# A nanobody against a Legionellales Fe2OG dioxygenase domain

The target is an Fe2OG dioxygenase domain-containing protein from a Legionellales bacterium.

Target sequence: MIIITKKSSEITQHISNEEPVIIVKNFIEEDICNHVRKSSHLFTKKNTPKIGNRNKETFWRIDVLPSKVETERIFRTLCIFPNDKLSIVKTTNPIFNKMAEFQDKYLEFGRHINSNIKRRPQILHYPIGGGFFDWHSHKRFPNNYGLILNLSKKDRDFQQGQTEVILENKKVIKLDDYTDIGDLILFRYDLAHRVAPCDPKEDLVFSDKGRWTAVLPLLS

Starting nanobody, numbered sequentially along the chain: EVQLVESGGGLVQPGGSLRLSCAASGFTFSKYIMSWVRQAPGKGLEWVSYIIQQLGLTNYADSVKGRFTISRDNSKNTLYLQMNSLRAEDTASYYCARLGAGGRRGIVWGQGTLVTVSS

The predicted pose of the binder on its target:
């Protein structure tokens, strides 16, 4: 159902069992998570956001999508290009390198045979005042499991705005009830999931508060 | 009762200009991201522009950048779209949208106003 482990050595068994949710406790130290979160916010203050997807260099954008054919969302996305010579890249590379090593070891054995699959390191920010990502699911290939590193602390940085997953038995699980800053969340990627609106009764503000995550999707 | 009412559409020659207005009521206008979306005949929705007061930020689709300007007047609860150098491909129904949380329930749409660019 929900597997909580402090030891990465147990993860292969849980993935073989197709457990819907696996939480790896204390994957990254809290002080590193706070530094990444605050540095990411500072980057967005000092740089003009881009429109669209630019694959040449590190940038940020606002994802706002009112279209019926795409999942509705309000969040900031920081796209990291690991070879860039920027302080934000130096700050974020250690967490993405550890997440990539985890993917290689436990999640993507045969999926790396096809060289067309690439990692896309991203920091996502759901702002206080209604930041969200509505219900959706993904194909299990190439990711199999979604991978989320918590960079925020519930009850300090936000009150509402958890990642939620619908299990096969239709039960809705609020994942941040089981996780803390620095924990790595794995969930079967084809399960319906969302980020609930972040403190939606508050005024909308783009600060270093709200829900911050690091994700490392594999794209073909 | 949240309402958005667009006006200012009409027939205009290529190269002409129009200013669309969207009157908002029933909510605190200044708290929300506002957007313009258009739908050409027989086509899907196309995002045109948004304005995020909290960041002092406006954004535009590439197809309209440099020709269209989004603005808002919080004292009049009104969103604007100034459209210059209009082209035939700008022909569409233009919708005002209030963006918010909760997916489709969080988005409030106006009724639309038709812009026709034709000789």
């Amino acid at each position: 159902m929900i597997i909580i482990t402090k030891k990465s050595s147990e993860i292969t068994q849980h993935i073989s069992n197709e457990e819907p949710v696996i939480i790896v406790k204390n994957f990254i130290e809290e002080d590193i998570c706070n530094h990444v979160r605050k540095s990411s916010h500072l980057f967005t203050k000092k740089n003009t956001p881009k429109i669209g997807n630019r694959n040449k260099e590190t940038f940020w954008r606002i994802d706002v999508l009112p279209s019926k054919v795409e999942t509705e969302r309000i969040f900031r996305t920081l796209c990291i290009f690991p070879n860039d010579k920027l302080s934000i890249v130096k700050t974020t590379n250690p967490i993405f390198n550890k997440m990539a090593e985890f993917q290689d070891k436990y999640l993507e054995f045969g999926r790396h045979i096809n060289s067309n699959i690439k990692r896309r390191p991203q920091i996502l920010h759901y702002p206080i005042g209604g930041g969200f990502f509505d219900w959706h699911s993904h194909k299990r290939f190439p990711n199999n499991y979604g991978l989320i590193l918590n960079l925020s602390k519930k009850d300090r940085d936000f009150q509402q705005g958890q990642t939620e997953v619908i299990l096969e038995n239709k039960k809705v699980i609020k994942l941040d009830d089981y996780t803390d800053i620095g924990d790595l969340i794995l969930f079967r990627y084809d399960l319906a999931h969302r980020v609930a609106p972040c403190d939606p009764k508050e005024d909308l503000v783009f600060s270093d508060k709200g829900r911050w995550t690091a994700v490392l999707p594999l794209l073909s | 009762e949240v309402q958005l009412v667009e006006s200012g559409g009409g027939l205009v020659q290529p190269g002409g200009s129009l200013r669309l207005s969207c009157a908002a009521s029933g909510f605190t206008f200044s708290k929300y991201i506002m957007s313009w979306v258009r739908q050409a005949p027989g086509k899907g929705l196309e995002w045109v522009s948004y304005i995020i007061q909290q960041l002092g930020l406006t954004n535009y689709a590439d197809s309209v950048k440099g020709r269209f300007t989004i603005s808002r007047d919080n004292s009049k609860n009104t969103l604007y779209l100034q459209m210059n150098s209009l082209r035939a491909e700008d022909t569409a129904s233009y919708y005002c949208a209030r963006l918010g949380a909760g997916g489709r329930r969080g988005i409030v749409w106006g009724q639309g106003t038709l812009v026709t660019v034709s000789s």

All structures and effects on binding here are computed, not measured, and reflect how a structure prediction model judges the interface.

## CDR1 and CDR3

Trial 1 applies I33S + I107L to the starting design, the current lead for now, and the computed result is much weaker binding. In CDR1, I33 packs against the target's I74 and L204, while I107 in CDR3 only grazes the target's E72. The variant has no reliable pose, so its new contacts cannot be read. Putting a small polar serine against a hydrophobic patch is a plausible cause, but this trial cannot separate the two mutations.

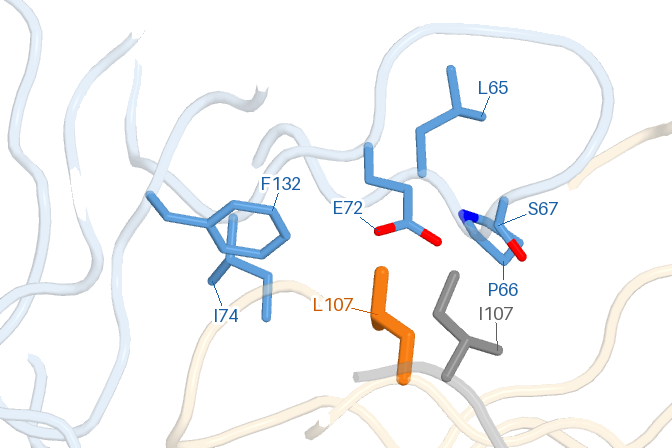
I107L near target residues P66, S67 and E72, with the old side chain gray, the new one orange and the target's residues blue. These views use one predicted model apiece and draw its polar contacts as dashes; a bond that most other predictions lack is treated as absent in the text.

In trial 2, the model output for G103->F is essentially unaltered binding. G103, in CDR3, lies at the fringe of the target's E72, F132 and D134. The phenylalanine instead brushes the target's P200 and K201. A large ring generally helps when it is buried, and this one seems to find little to cover.

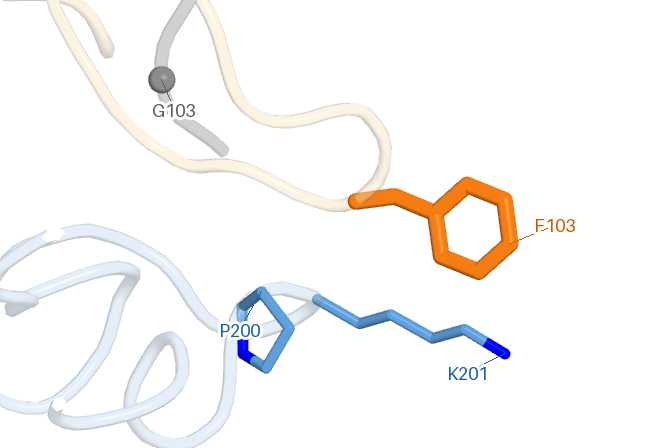
G103->F with target residues P200 and K201, the old binder laid onto the new pose.

Trial 3, G103->Y, would seem to leave predicted affinity about where it was. Tyrosine goes beyond glycine's glancing contacts and packs on the target's P200, a common pairing for an aromatic ring. However, the pose shifts and the binder's Q54 loses its packing on the target's L204, so gain and loss may cancel. Neither aromatic is carried forward.

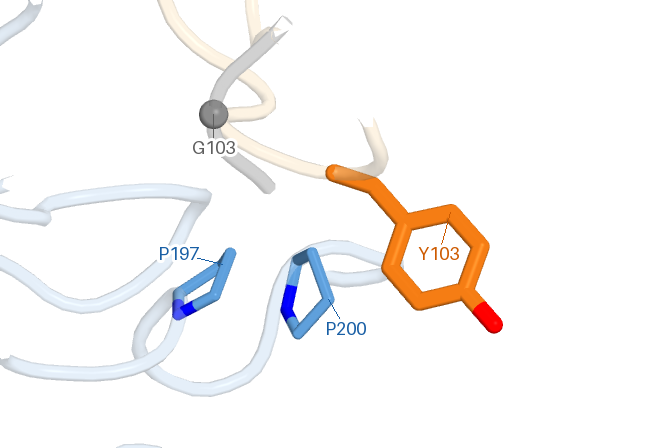
G103->Y with target residues P197 and P200, the old binder laid onto the new pose.

## CDR2 and its neighbors at the interface

Computed for trial 4, I52->L + G100->M: far weaker binding. I52 in CDR2 rests on the target's I62 and F206, and G100 in CDR3 just reaches the target's I74 and F132. The model cannot place the variant with confidence. Leucine is as hydrophobic as isoleucine but branches differently, while methionine adds bulk where there was no side chain. Either could spoil a close fit.

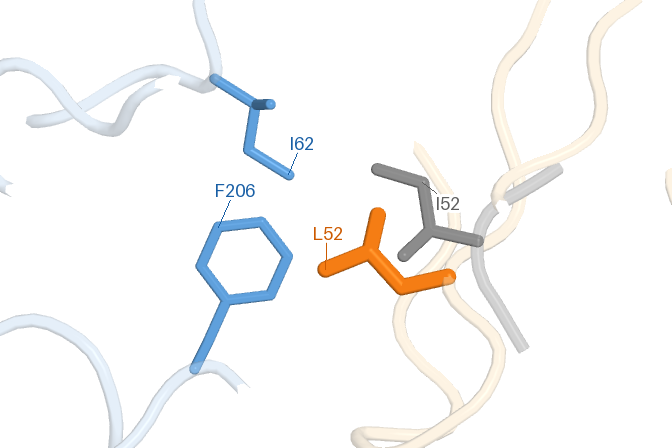
I52->L with target residues I62 and F206.

For trial 5, Q54->I + R104->S, the model indicates impaired binding. Q54 in CDR2 packs on the target's L204 and F206. R104 in CDR3 lies against the target's K68 and E72, forming a salt bridge with the latter. Serine cannot supply that charge, and isoleucine is shorter and more branched than glutamine. With both changed and the resulting pose uncertain, neither can be singled out.

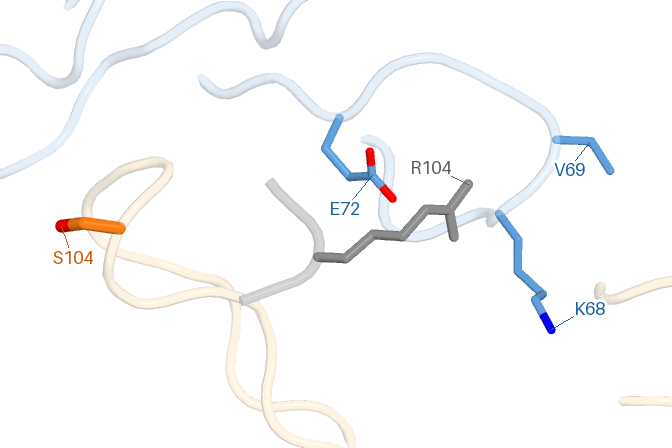
R104->S with target residues K68, V69 and E72, the variant laid onto the earlier design's pose.

It would seem that L55->P, trial 6, leaves predicted affinity far lower. L55 shares the target's I62 and F206 with the binder's I52, and no dependable pose emerges once it is replaced. Proline lacks leucine's reach and restricts the backbone, so it may both remove packing and distort CDR2.

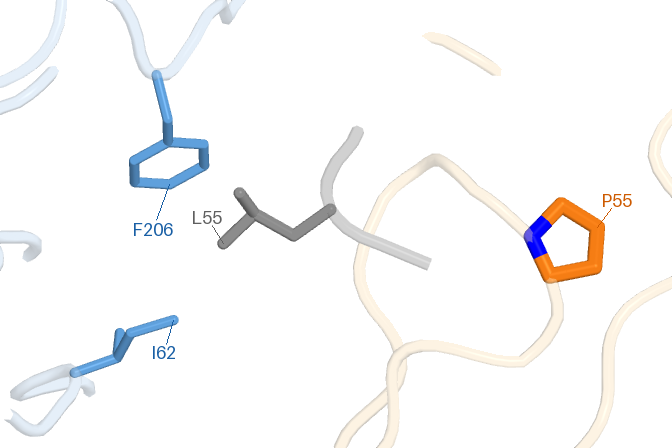
L55->P with target residues I62 and F206, the variant laid onto the earlier design's pose.

Trial 7, N59->H, is computed to leave binding about the same. N59 in CDR2 only skims the target's I51, and histidine makes no consistent contact at all. The position appears to contribute little in this design, and the asparagine stays.

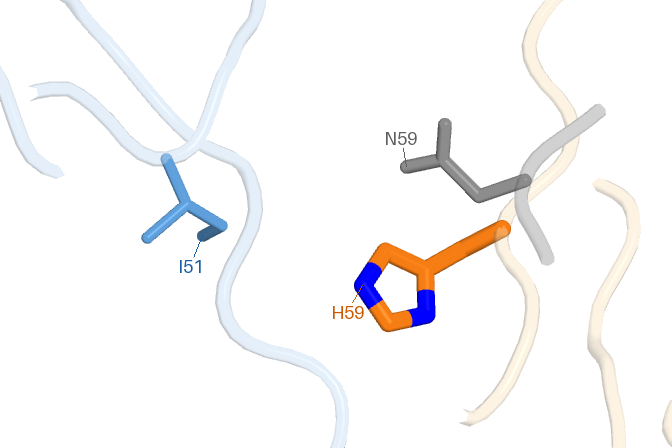
N59->H with target residue I51.

The model output for trial 8, L55->N, is impaired binding. Asparagine is close to leucine in size, but it offers a polar amide to the target's I62 and F206, whose side chains cannot hydrogen bond with it. The pose again becomes uncertain. Taken with the proline result, this suggests that the site needs a hydrophobic side chain with leucine's reach.

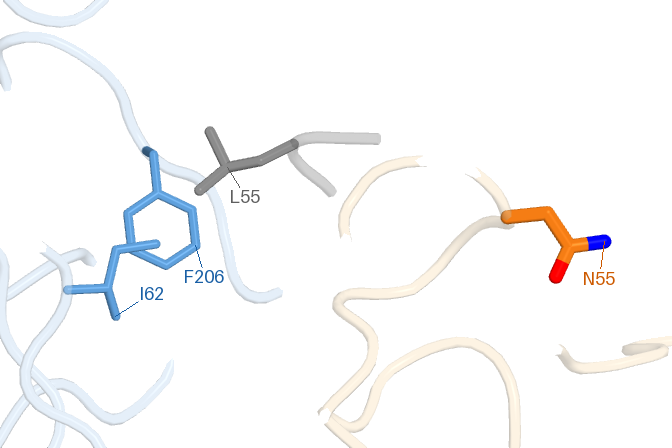
L55->N with target residues I62 and F206, the variant laid onto the earlier design's pose.

In trial 9, L57->T appears to lower predicted affinity. L57, also in CDR2, packs on the target's P49 and I62. The variant's placement is too doubtful to show new contacts, but threonine is shorter and more polar and probably covers that nonpolar surface less well. The starting design remains the current lead.

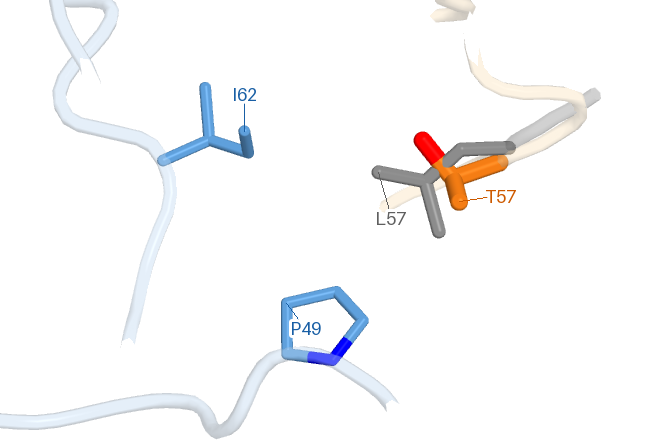
L57->T with target residues P49 and I62.

## The CDR3 contacts and the CDR1 patch

Computed for trial 10, A101->W + G103->P: tighter binding. In CDR3, A101 packs only on the target's P197, whereas tryptophan spreads across F132, P197 and P200. P103 gives up glycine's light touches and has no steady partner. Elsewhere, the binder's Y50 now packs on the target's I62, and its I107 packs on the target's S67 and makes a backbone hydrogen bond to E72.

Tryptophan may bury more nonpolar surface, and proline may stiffen the loop in a useful shape. The credit cannot be divided between them, and both enter the current lead.

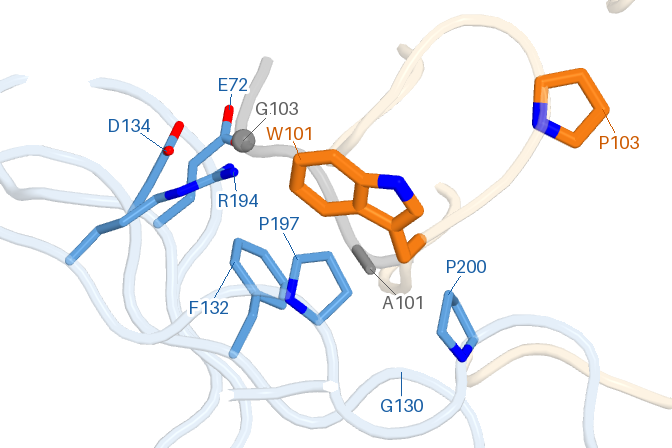
A101->W + G103->P with target residues including E72, F132, P197 and P200.

For trial 11, I107->T, the model reports improved binding. Isoleucine here packs on the target's P66, S67 and E72, hydrogen bonding only through its backbone. Threonine keeps the packing on P66 and S67 and forms hydrogen bonds to the backbone of S67 and to E72. It has isoleucine's branched shape at the first side-chain carbon but carries a hydroxyl, which likely suits this polar stretch. Although the binder's framework V37 loses contact with the target's P66, T107 joins the current lead.

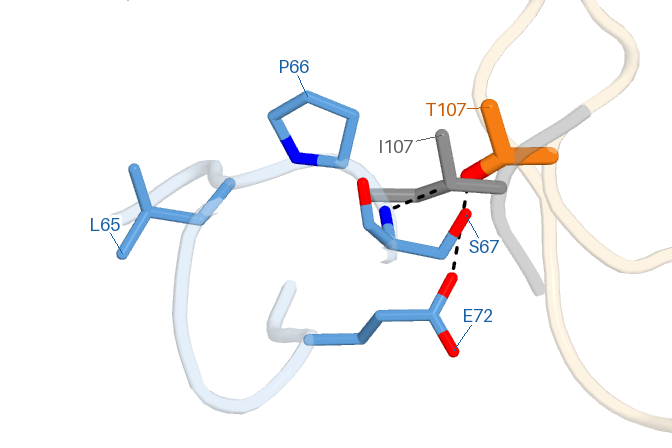
I107->T with target residues L65, P66, S67 and E72.

Trial 12, I33->N, would seem to leave predicted affinity much lower. In the current lead, I33 packs on the target's V64 as well as I74 and L204, and with asparagine the model finds no convincing pose. An amide among these aliphatic side chains would probably give up its water without gaining partners. This single mutation shows the position's sensitivity and supports the suspicion about serine in trial 1.

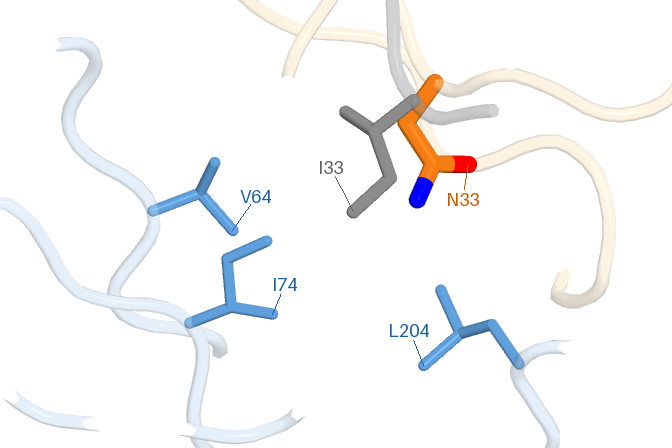
I33->N with target residues V64, I74 and L204.

The computed effect of trial 13, W101->P, is tighter binding. Tryptophan lies on the target's F132, P197 and P200. Proline keeps F132 and P197, lets go of P200 and adds G130. Bulk, then, does not appear to be what this position requires. A compact ring may nestle better against the target while also steadying CDR3. The current lead now carries P101, P103 and T107.

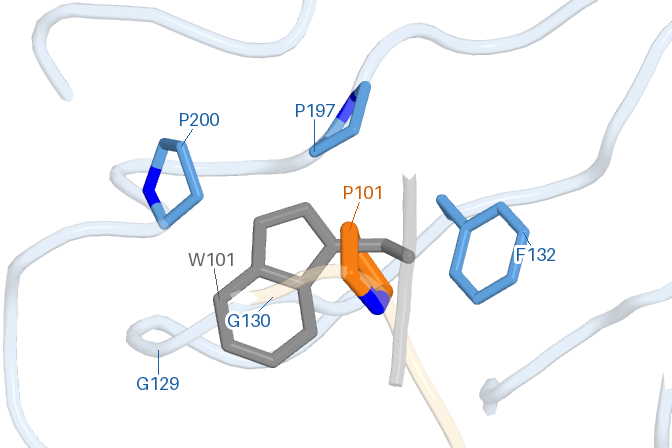
W101->P with target residues including G130, F132, P197 and P200.

## The F206 contact and the P66 loop

The model output for trial 14, L55->V, is impaired binding. In the current lead, L55 packs on the target's F206, and valine does too, so that contact alone does not explain the result. Further away, the binder's P101 loses the target's G130 and P197. Meanwhile, the binder's P103 gains packing on the target's F132 and D134, and its Y50 hydrogen bonds to the backbone of the target's I62.

The shorter side chain may let the binder settle differently, at a net cost. Hydrophobicity alone seems insufficient here, and leucine stays.

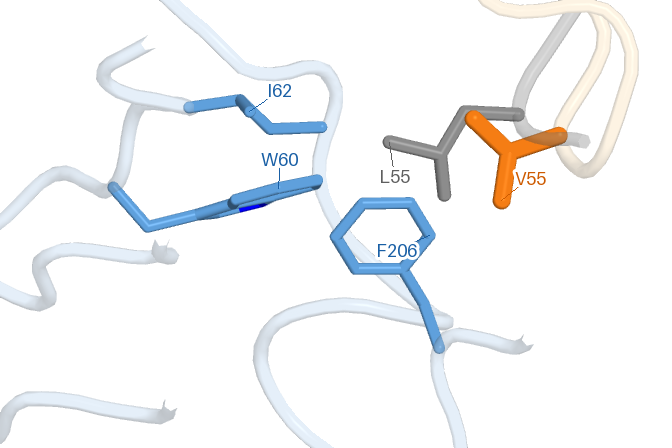
L55->V with target residues W60, I62 and F206.

It would seem that T107->I, trial 15, leaves predicted affinity far lower. T107 by now packs on the target's P66 and hydrogen bonds with S67 and E72, through both side-chain and backbone atoms. Isoleucine packs on P66 and E72 but makes none of those bonds. In the binder's framework, W109 loses its hydrogen bond to the target's S67 and V37 loses the target's V69, while W47 gains packing on P66.

This reversal agrees with trial 11 and suggests that the hydroxyl organizes a local polar network. Threonine is retained.

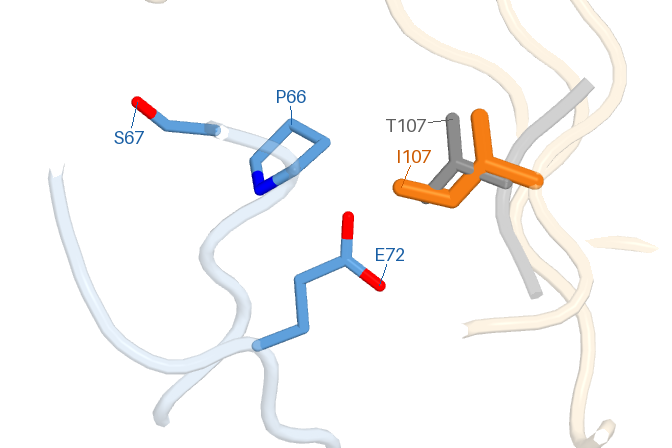
T107->I with target residues P66, S67 and E72.

Computed for trial 16, L99->P + G106->S: weaker binding. Both positions are in CDR3. Proline packs on the target's V64 and P66 as leucine does, and serine, like glycine, only grazes the target's E72. The binder's Y50 gains a hydrogen bond to the backbone of the target's I62, while its N59 loses packing on the target's I51. These contacts do not clearly explain the decline. Both mutations restrict the backbone and may strain the loop, and neither is kept.

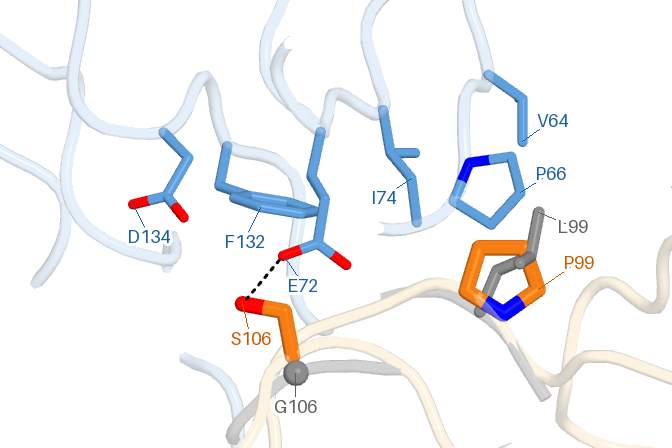
L99->P + G106->S with target residues including V64, P66 and E72.

## The whole interface

The best design overall comes from trial 13 and differs from the start by A101->P + G103->P + I107->T. It is predicted to bind far better than the starting nanobody, and its modelled interface is confident.

Final sequence: EVQLVESGGGLVQPGGSLRLSCAASGFTFSKYIMSWVRQAPGKGLEWVSYIIQQLGLTNYADSVKGRFTISRDNSKNTLYLQMNSLRAEDTASYYCARLGPGPRRGTVWGQGTLVTVSS

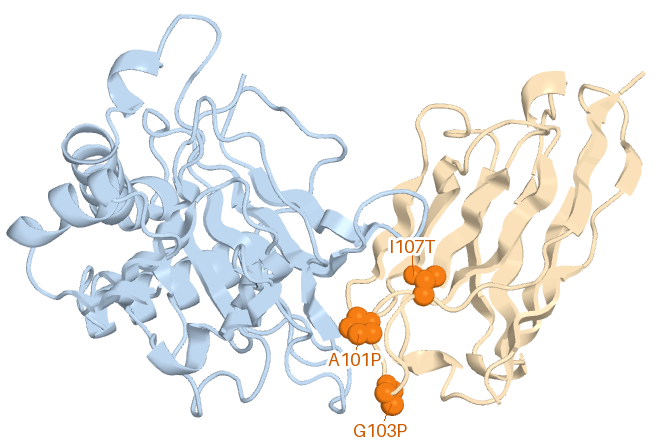
The whole final complex, with the target pale blue, the binder pale orange and the side chains that differ from the start shown as orange spheres.

The predictions favor a binder that covers this target's hydrophobic surface with well-fitted aliphatic side chains. The binder's I33 sits on the target's V64, I74 and L204, its L55 on F206, and its L57 on P49 and I62. The binder's I52 and L99 also pack on this surface, although each is changed only alongside another mutation, so its own importance is less certain.

In CDR3, the predictions favor proline at 101, against the target's G130, F132 and P197, and threonine at 107, hydrogen bonding to the target's S67 and E72. Proline at 103 accompanies these gains without being tested alone, and aromatics there bring no predicted benefit.

They argue against polar replacements at binder positions 33, 55 and 57, against proline or valine at 55, and against returning to isoleucine at 107. What this target appears to want is closely fitting nonpolar side chains over its hydrophobic patches and a small hydroxyl-bearing one beside S67 and E72.